The target was a DUF2283 domain-containing protein from Sphingobacteriaceae: MFEVDNILAESPAFQIVLEFSCREIELDIVPHWYNRDNHCDFYIFQDGQELGTVICIDINEWEWVASIELRWLAQLIGNEIDWHYM

The starting binder was a nanobody, numbered sequentially along its chain: EVQLVESGGGLVQPGGSLTLSCAASGFTFSIYNMAWYRQAPGKKRELVAGIVDDGRTRYMDSVKGRFTISRDNAKNSVYLQMNSLRAEDTAVYYCAAMQISSSSIQRYWGQGTLVTVSS

Here is the predicted structure of the unmutated complex.
Amino acid sequence: MFEVDNILAESPAFQIVLEFSCREIELDIVPHWYNRDNHCDFYIFQDGQELGTVICIDINEWEWVASIELRWLAQLIGNEIDWHYM
Amino acid sequence: EVQLVESGGGLVQPGGSLTLSCAASGFTFSIYNMAWYRQAPGKKRELVAGIVDDGRTRYMDSVKGRFTISRDNAKNSVYLQMNSLRAEDTAVYYCAAMQISSSSIQRYWGQGTLVTVSS
Repeated sequence: MFEVDNILAESPAFQIVLEFSCREIELDIVPHWYNRDNHCDFYIFQDGQELGTVICIDINEWEWVASIELRWLAQLIGNEIDWHYM
Repeated sequence: EVQLVESGGGLVQPGGSLTLSCAASGFTFSIYNMAWYRQAPGKKRELVAGIVDDGRTRYMDSVKGRFTISRDNAKNSVYLQMNSLRAEDTAVYYCAAMQISSSSIQRYWGQGTLVTVSS
């Protein structure tokens, strides 16, 4: 049975937890669907402060929309987004 | 054509063990996230265990320590080892393959295999 899930187009905001060594960081993820371009950007907030936007550019490959720095962090966030939709 | 074929379900006594298997075909197995879901009568389908393409796993709280998900990319298969089974584990178990893209979640489902835990 095959299902293409358009859940991203109507996906509500959710929270993820990132673990670093000795602490946990909670982030709010706000999906934003662009009907014209048929894609989703994920806006990332910490305590109400916008940190940036991540996108999935290929299978298991995540990056910041406007930055080449901290690619490892975009990947960690993307991995948690994957788990959320699993 | 994508296919997911579950096997290994059956009747087992509480405290017993079963191994579920899921054979996948029709897609590049190694790049998909795999999961086991279950659905008991009258209840919503729920995620039991997931395994991402690089082998990391997560479990629902009630099965941690009892169930183990694993994958064998050479055999295009995912497994669920279920130990210390309880009556509340009775459900139809579904194999799922999933990936997220910039535009959608693509999800494939098997037909399910029934697990009954009863005296």

All structures were predicted, and every effect on binding was computed from them rather than measured.

The first variant was M98->S + S102->P, both in the binder's CDR3. M98 had rested against target Y85 and M86, while S102 shared a backbone hydrogen bond with target C40. Predicted affinity came out far ahead of the starting design, and this variant became the incumbent. S98 retained target M86, which framework Y37 now also pressed against. P102 traded the hydrogen bond for packing with target C56, I57 and D58, while binder I31 and S103 loosened their contacts. Proline may have stiffened the loop in a useful shape, though either replacement could have driven the gain.

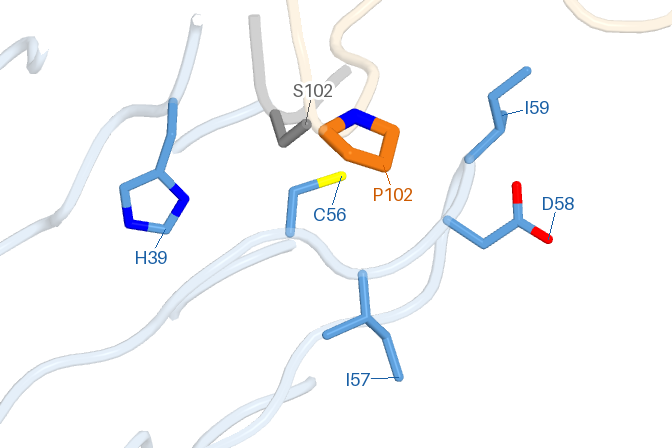
S102->P is shown with target H39 and C56 through I59, the old side chain gray, the new one orange and the target blue. Dashes in these pictures mark polar contacts in a single prediction; the text goes by what most predictions agree on, which may be fewer bonds.

Next came M34->V + I105->L. In CDR1, M34 had only grazed target M86; in CDR3, I105 lay against target I7, L8 and Y85. The prediction was that binding went down. L105 kept the same partners, but binder S98 lost its packing with target M86. Either conservative replacement may have nudged the loops out of place.

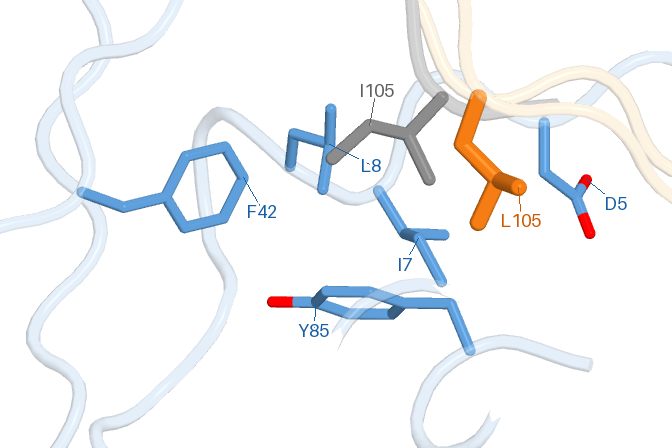
I105->L is shown among target D5, I7, L8, F42 and Y85.

I31->G + I100->V changed a CDR1 residue that brushed target I59 and a CDR3 residue nestled among target C56, W62, I81, D82 and Y85. Modelled binding was judged about equivalent, and the incumbent stayed. G31 remained peripheral, while V100 held target C56, W62 and Y85. Valine, branched at the beta carbon like isoleucine, apparently preserved the essential hydrophobic contacts.

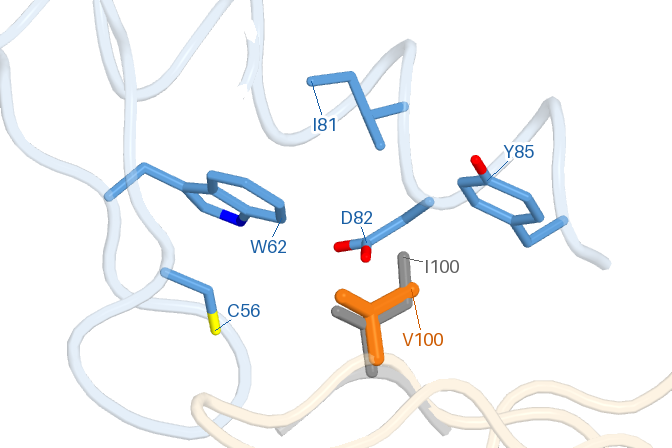
I100->V is shown with target C56, W62, I81, D82 and Y85.

S98->Y + R107->P altered CDR3 twice. S98 had touched target M86; R107 made a salt bridge and a backbone hydrogen bond with target D5, and also bonded to the backbone of target Y85 and M86. The binder showed a large loss in predicted affinity. It could not be placed reliably, leaving the new contacts unknown. Proline lacks both arginine's charge and a backbone NH, and tyrosine may have been too bulky.

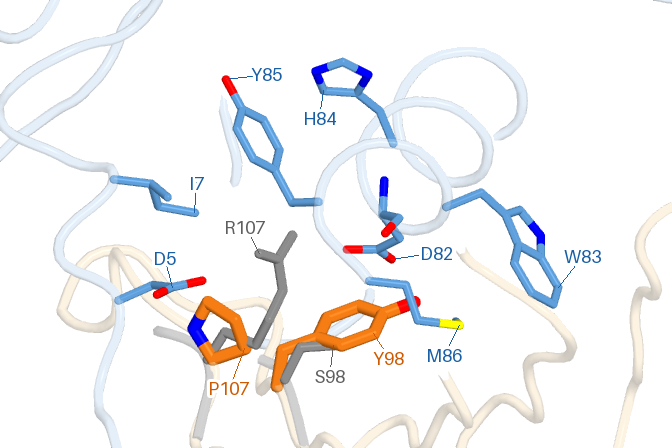
R107->P + S98->Y is laid onto the incumbent's pose beside target D5, I7 and D82 through M86.

In D53->H + S98->I, the CDR2 aspartate had hydrogen-bonded to target N60, and the serine adjoined target M86. The pair was expected to weaken the complex greatly. H53 touched target N60 without the hydrogen bond, I98 still met target M86, and binder S103 gained target N38. The lost bond or crowding at position 98 could have been responsible.

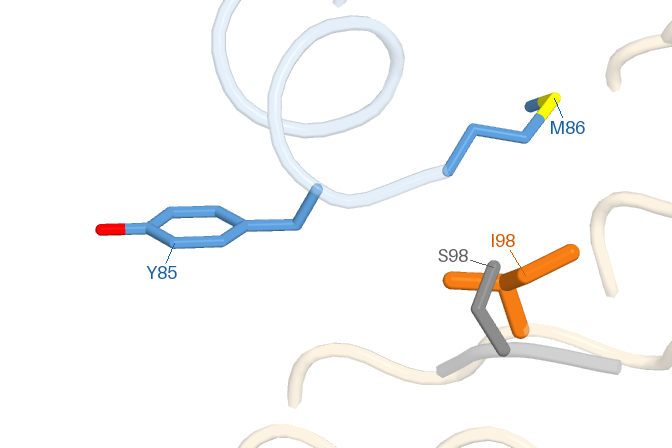
S98->I is shown next to target Y85 and M86.

V52->A + P102->S replaced a CDR2 valine lying on target W83 and the proline lying along target C56, I57 and D58. Computed affinity came out behind the incumbent's. A52 merely skimmed target M86, and S102 kept only target I57, although binder I31 regained target I59. Thinner packing at both sites was the likely cost.

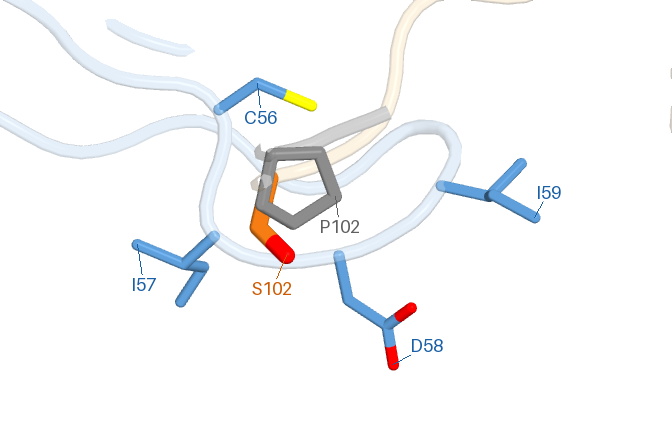
P102->S is shown against target C56, I57, D58 and I59.

I51->L + S103->L involved two marginal residues: I51 in CDR2 near target W83 and M86, and S103 in CDR3 near target L8, W33 and N38. The computed call was that binding fell sharply. Both leucines stayed marginal, and binder I105 gained target W33. These contacts did not explain the drop.

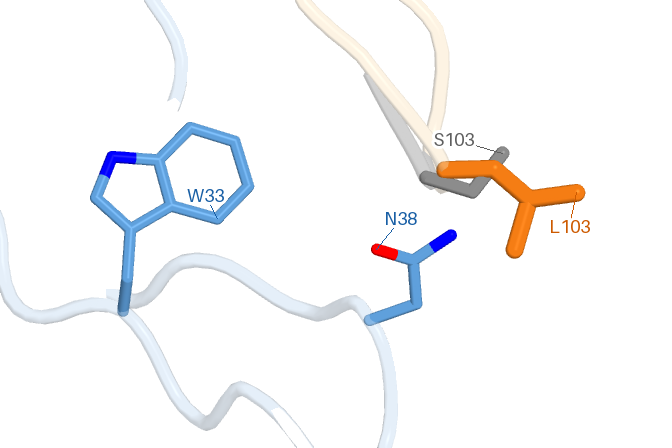
S103->L is shown near target W33 and N38.

R58->F + P102->L followed. In CDR2, R58 had formed a salt bridge with target E80 and leaned on target W83, while P102 covered target C56 through D58. Predicted binding was judged far worse. No dependable arrangement of the complex emerged, but phenylalanine could not have kept the charge pairing, and leucine presumably relaxed the loop.

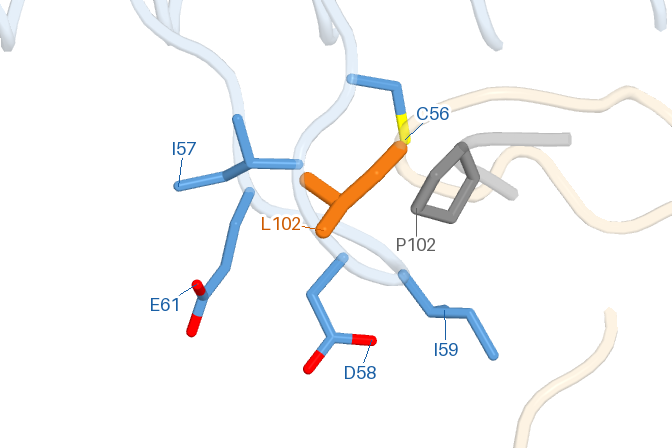
P102->L is laid onto the incumbent's pose beside target C56 through I59 and E61.

I105->M + R107->G exchanged the isoleucine on target I7, L8 and Y85 and the arginine bonded to target D5, Y85 and M86. Afterward, the binder showed a steep loss in modelled affinity. Its position on the target was uncertain. Glycine removed the side chain behind several polar links, a plausible cause, though flexible methionine may have contributed.

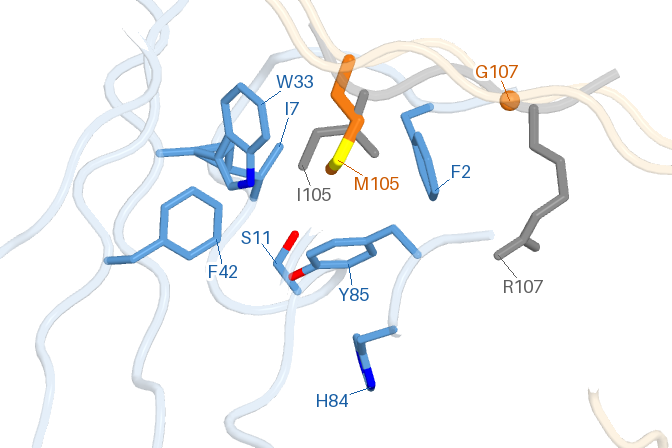
I105->M + R107->G is shown with target F2, I7, S11, W33, F42, H84 and Y85.

R58->K + R107->Q replaced the arginines paired with target E80 and D5, respectively. This was expected to leave the complex much weaker. Again the binding geometry was unresolved. Lysine kept the charge and glutamine could donate hydrogen bonds, so arginine's reach and flat guanidinium group probably mattered at one site or both.

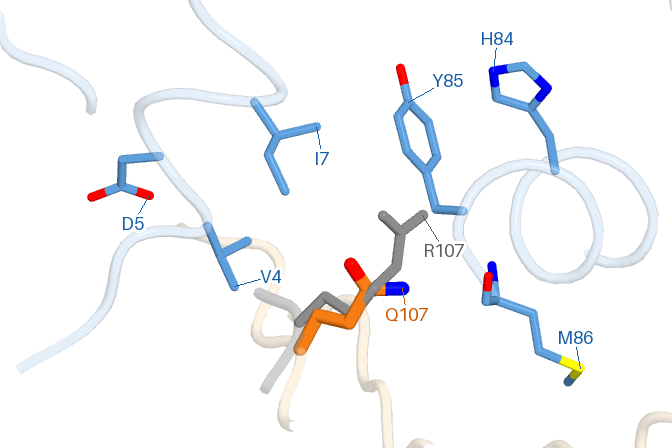
R107->Q is shown among target V4, D5, I7, H84, Y85 and M86.

P102->L + S104->T changed the proline on target C56 through D58 and a CDR3 serine in faint contact with target L8 and W33. Predicted affinity came out far behind the incumbent's. There was no trustworthy placement to inspect. Both variants carrying L102 had now behaved this way, suggesting that leucine suited the loop poorly, although it was never tried alone.

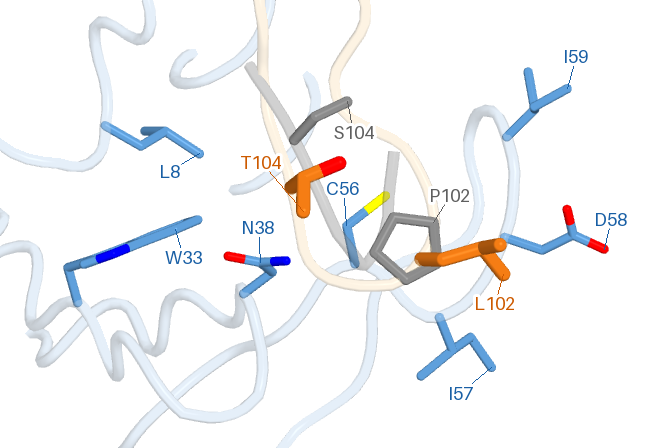
P102->L + S104->T is shown with target L8, W33, N38 and C56 through I59.

In I100->L + P102->S, the isoleucine had contacted target C56, W62, I81, D82 and Y85, and the proline target C56 through D58. The prediction put binding down. L100 gained target L8 but lost C56 and I81. S102 recovered its backbone bond to target C40, while binder Y37 stopped packing against target M86. The restored bond apparently could not offset the lost packing.

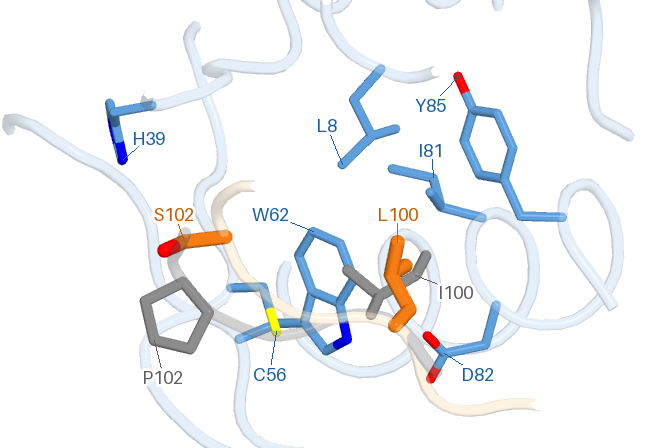
I100->L + P102->S is shown with target L8, H39, C56, W62, I81, D82 and Y85.

I31->T + Q106->V worked at the rim, where I31 grazed target I59 and Q106, in CDR3, had no lasting partner. Modelled binding was judged better, and the variant became the incumbent. T31 still grazed target I59, and V106 just reached target D5, so contacts offered little explanation. Valine favors an extended backbone and may have steadied its binder neighbors I105 and R107.

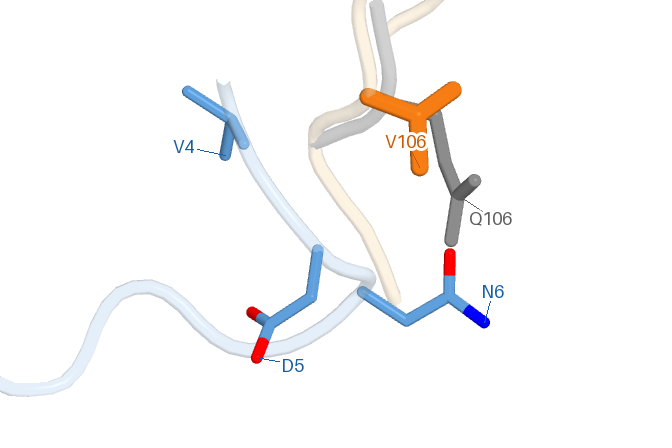
Q106->V is shown beside target V4, D5 and N6.

V52->M + R56->G lay within CDR2. V52 had rested on target W83, while R56 only skirted target N79 and W83. The binder showed a gain in predicted affinity, and both replacements were carried forward. M52 spanned target D82, W83 and M86, whereas G56 stayed peripheral. Methionine's longer, flexible chain probably filled this surface better, though removing the arginine may also have helped.

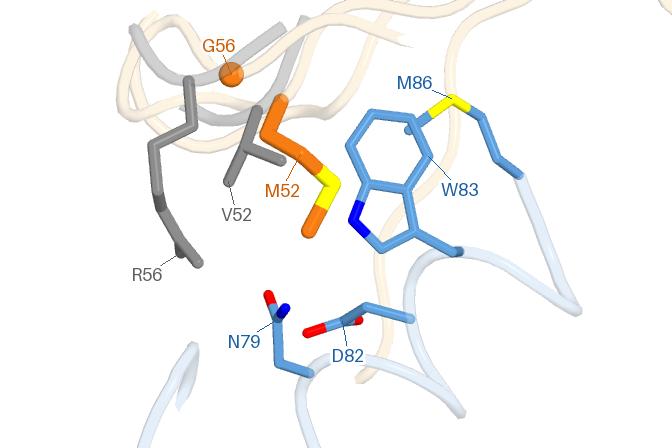
V52->M + R56->G is shown with target N79, D82, W83 and M86.

N33->H + I100->L replaced a CDR1 asparagine touching target M86 and the isoleucine seated among target C56, W62, I81, D82 and Y85. The pair was expected to weaken the complex substantially. H33 added target D82, while L100 lost target I81 and D82. Binder Y108 gained target F2, but R107 lost its backbone bond to target D5, and framework W109 its hydrogen bonds to target E3 and D5. The new shapes may have shifted the binder enough to break distant bonds.

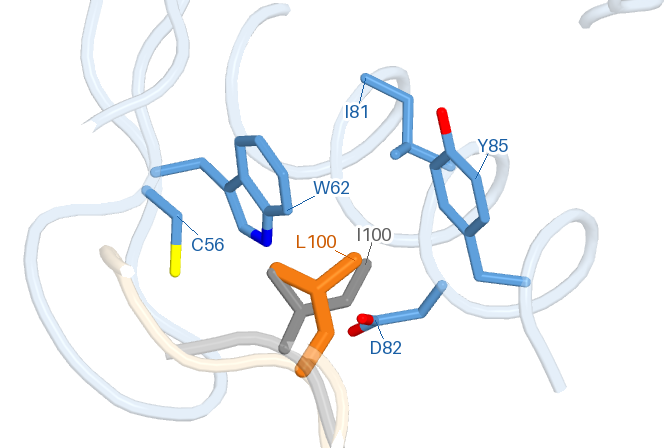
I100->L is shown among target C56, W62, I81, D82 and Y85.

M52->L + S104->G changed the methionine spanning target D82, W83 and M86 and the serine near target L8 and W33. Computed affinity came out behind the incumbent's. L52 kept target W83 and M86 but lost D82, and G104 only brushed target W33 and N38. Leucine's shorter reach or glycine's added flexibility could have accounted for the decline.

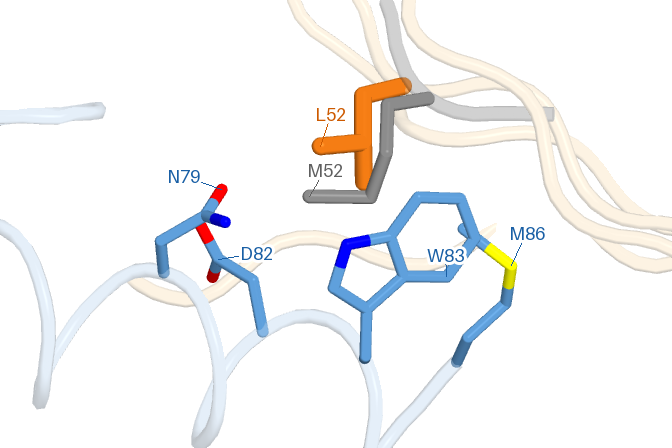
M52->L is shown beside target N79, D82, W83 and M86.

The best design carried I31->T + V52->M + R56->G + M98->S + S102->P + Q106->V, had a confidently modelled interface, and was predicted to bind far better than the start: EVQLVESGGGLVQPGGSLTLSCAASGFTFSTYNMAWYRQAPGKKRELVAGIMDDGGTRYMDSVKGRFTISRDNAKNSVYLQMNSLRAEDTAVYYCAASQISPSSIVRYWGQGTLVTVSS

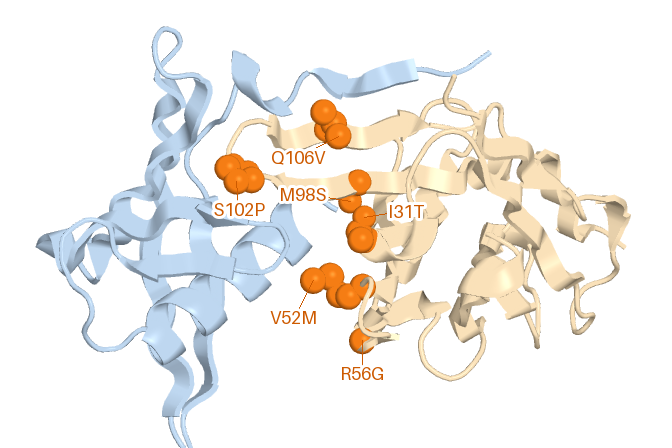
The whole final complex is shown with the target pale blue, the binder pale orange and the replaced side chains as orange spheres.

The predictions favored a binder that surrounded the target's C-terminal residues while hydrogen-bonding to its N-terminal strand. Binder R107 linked those regions through target D5, Y85 and M86, supported by W109 at target E3 and D5, R58 at target E80, and D53 at target N60. Packing was best served by beta-branched isoleucine or valine at binder position 100, isoleucine at 105, proline at 102 and the long methionine at 52, with small S98 joining N33 and Y37 around target M86.

Because replacements came in pairs, each individual preference remained an inference. The predictions argued against replacing binder R58 or R107, enlarging S98, giving up the D53 hydrogen bond, or treating leucine as a safe substitute for other hydrophobic residues. Side-chain shape appeared to matter more to this target than hydrophobicity alone.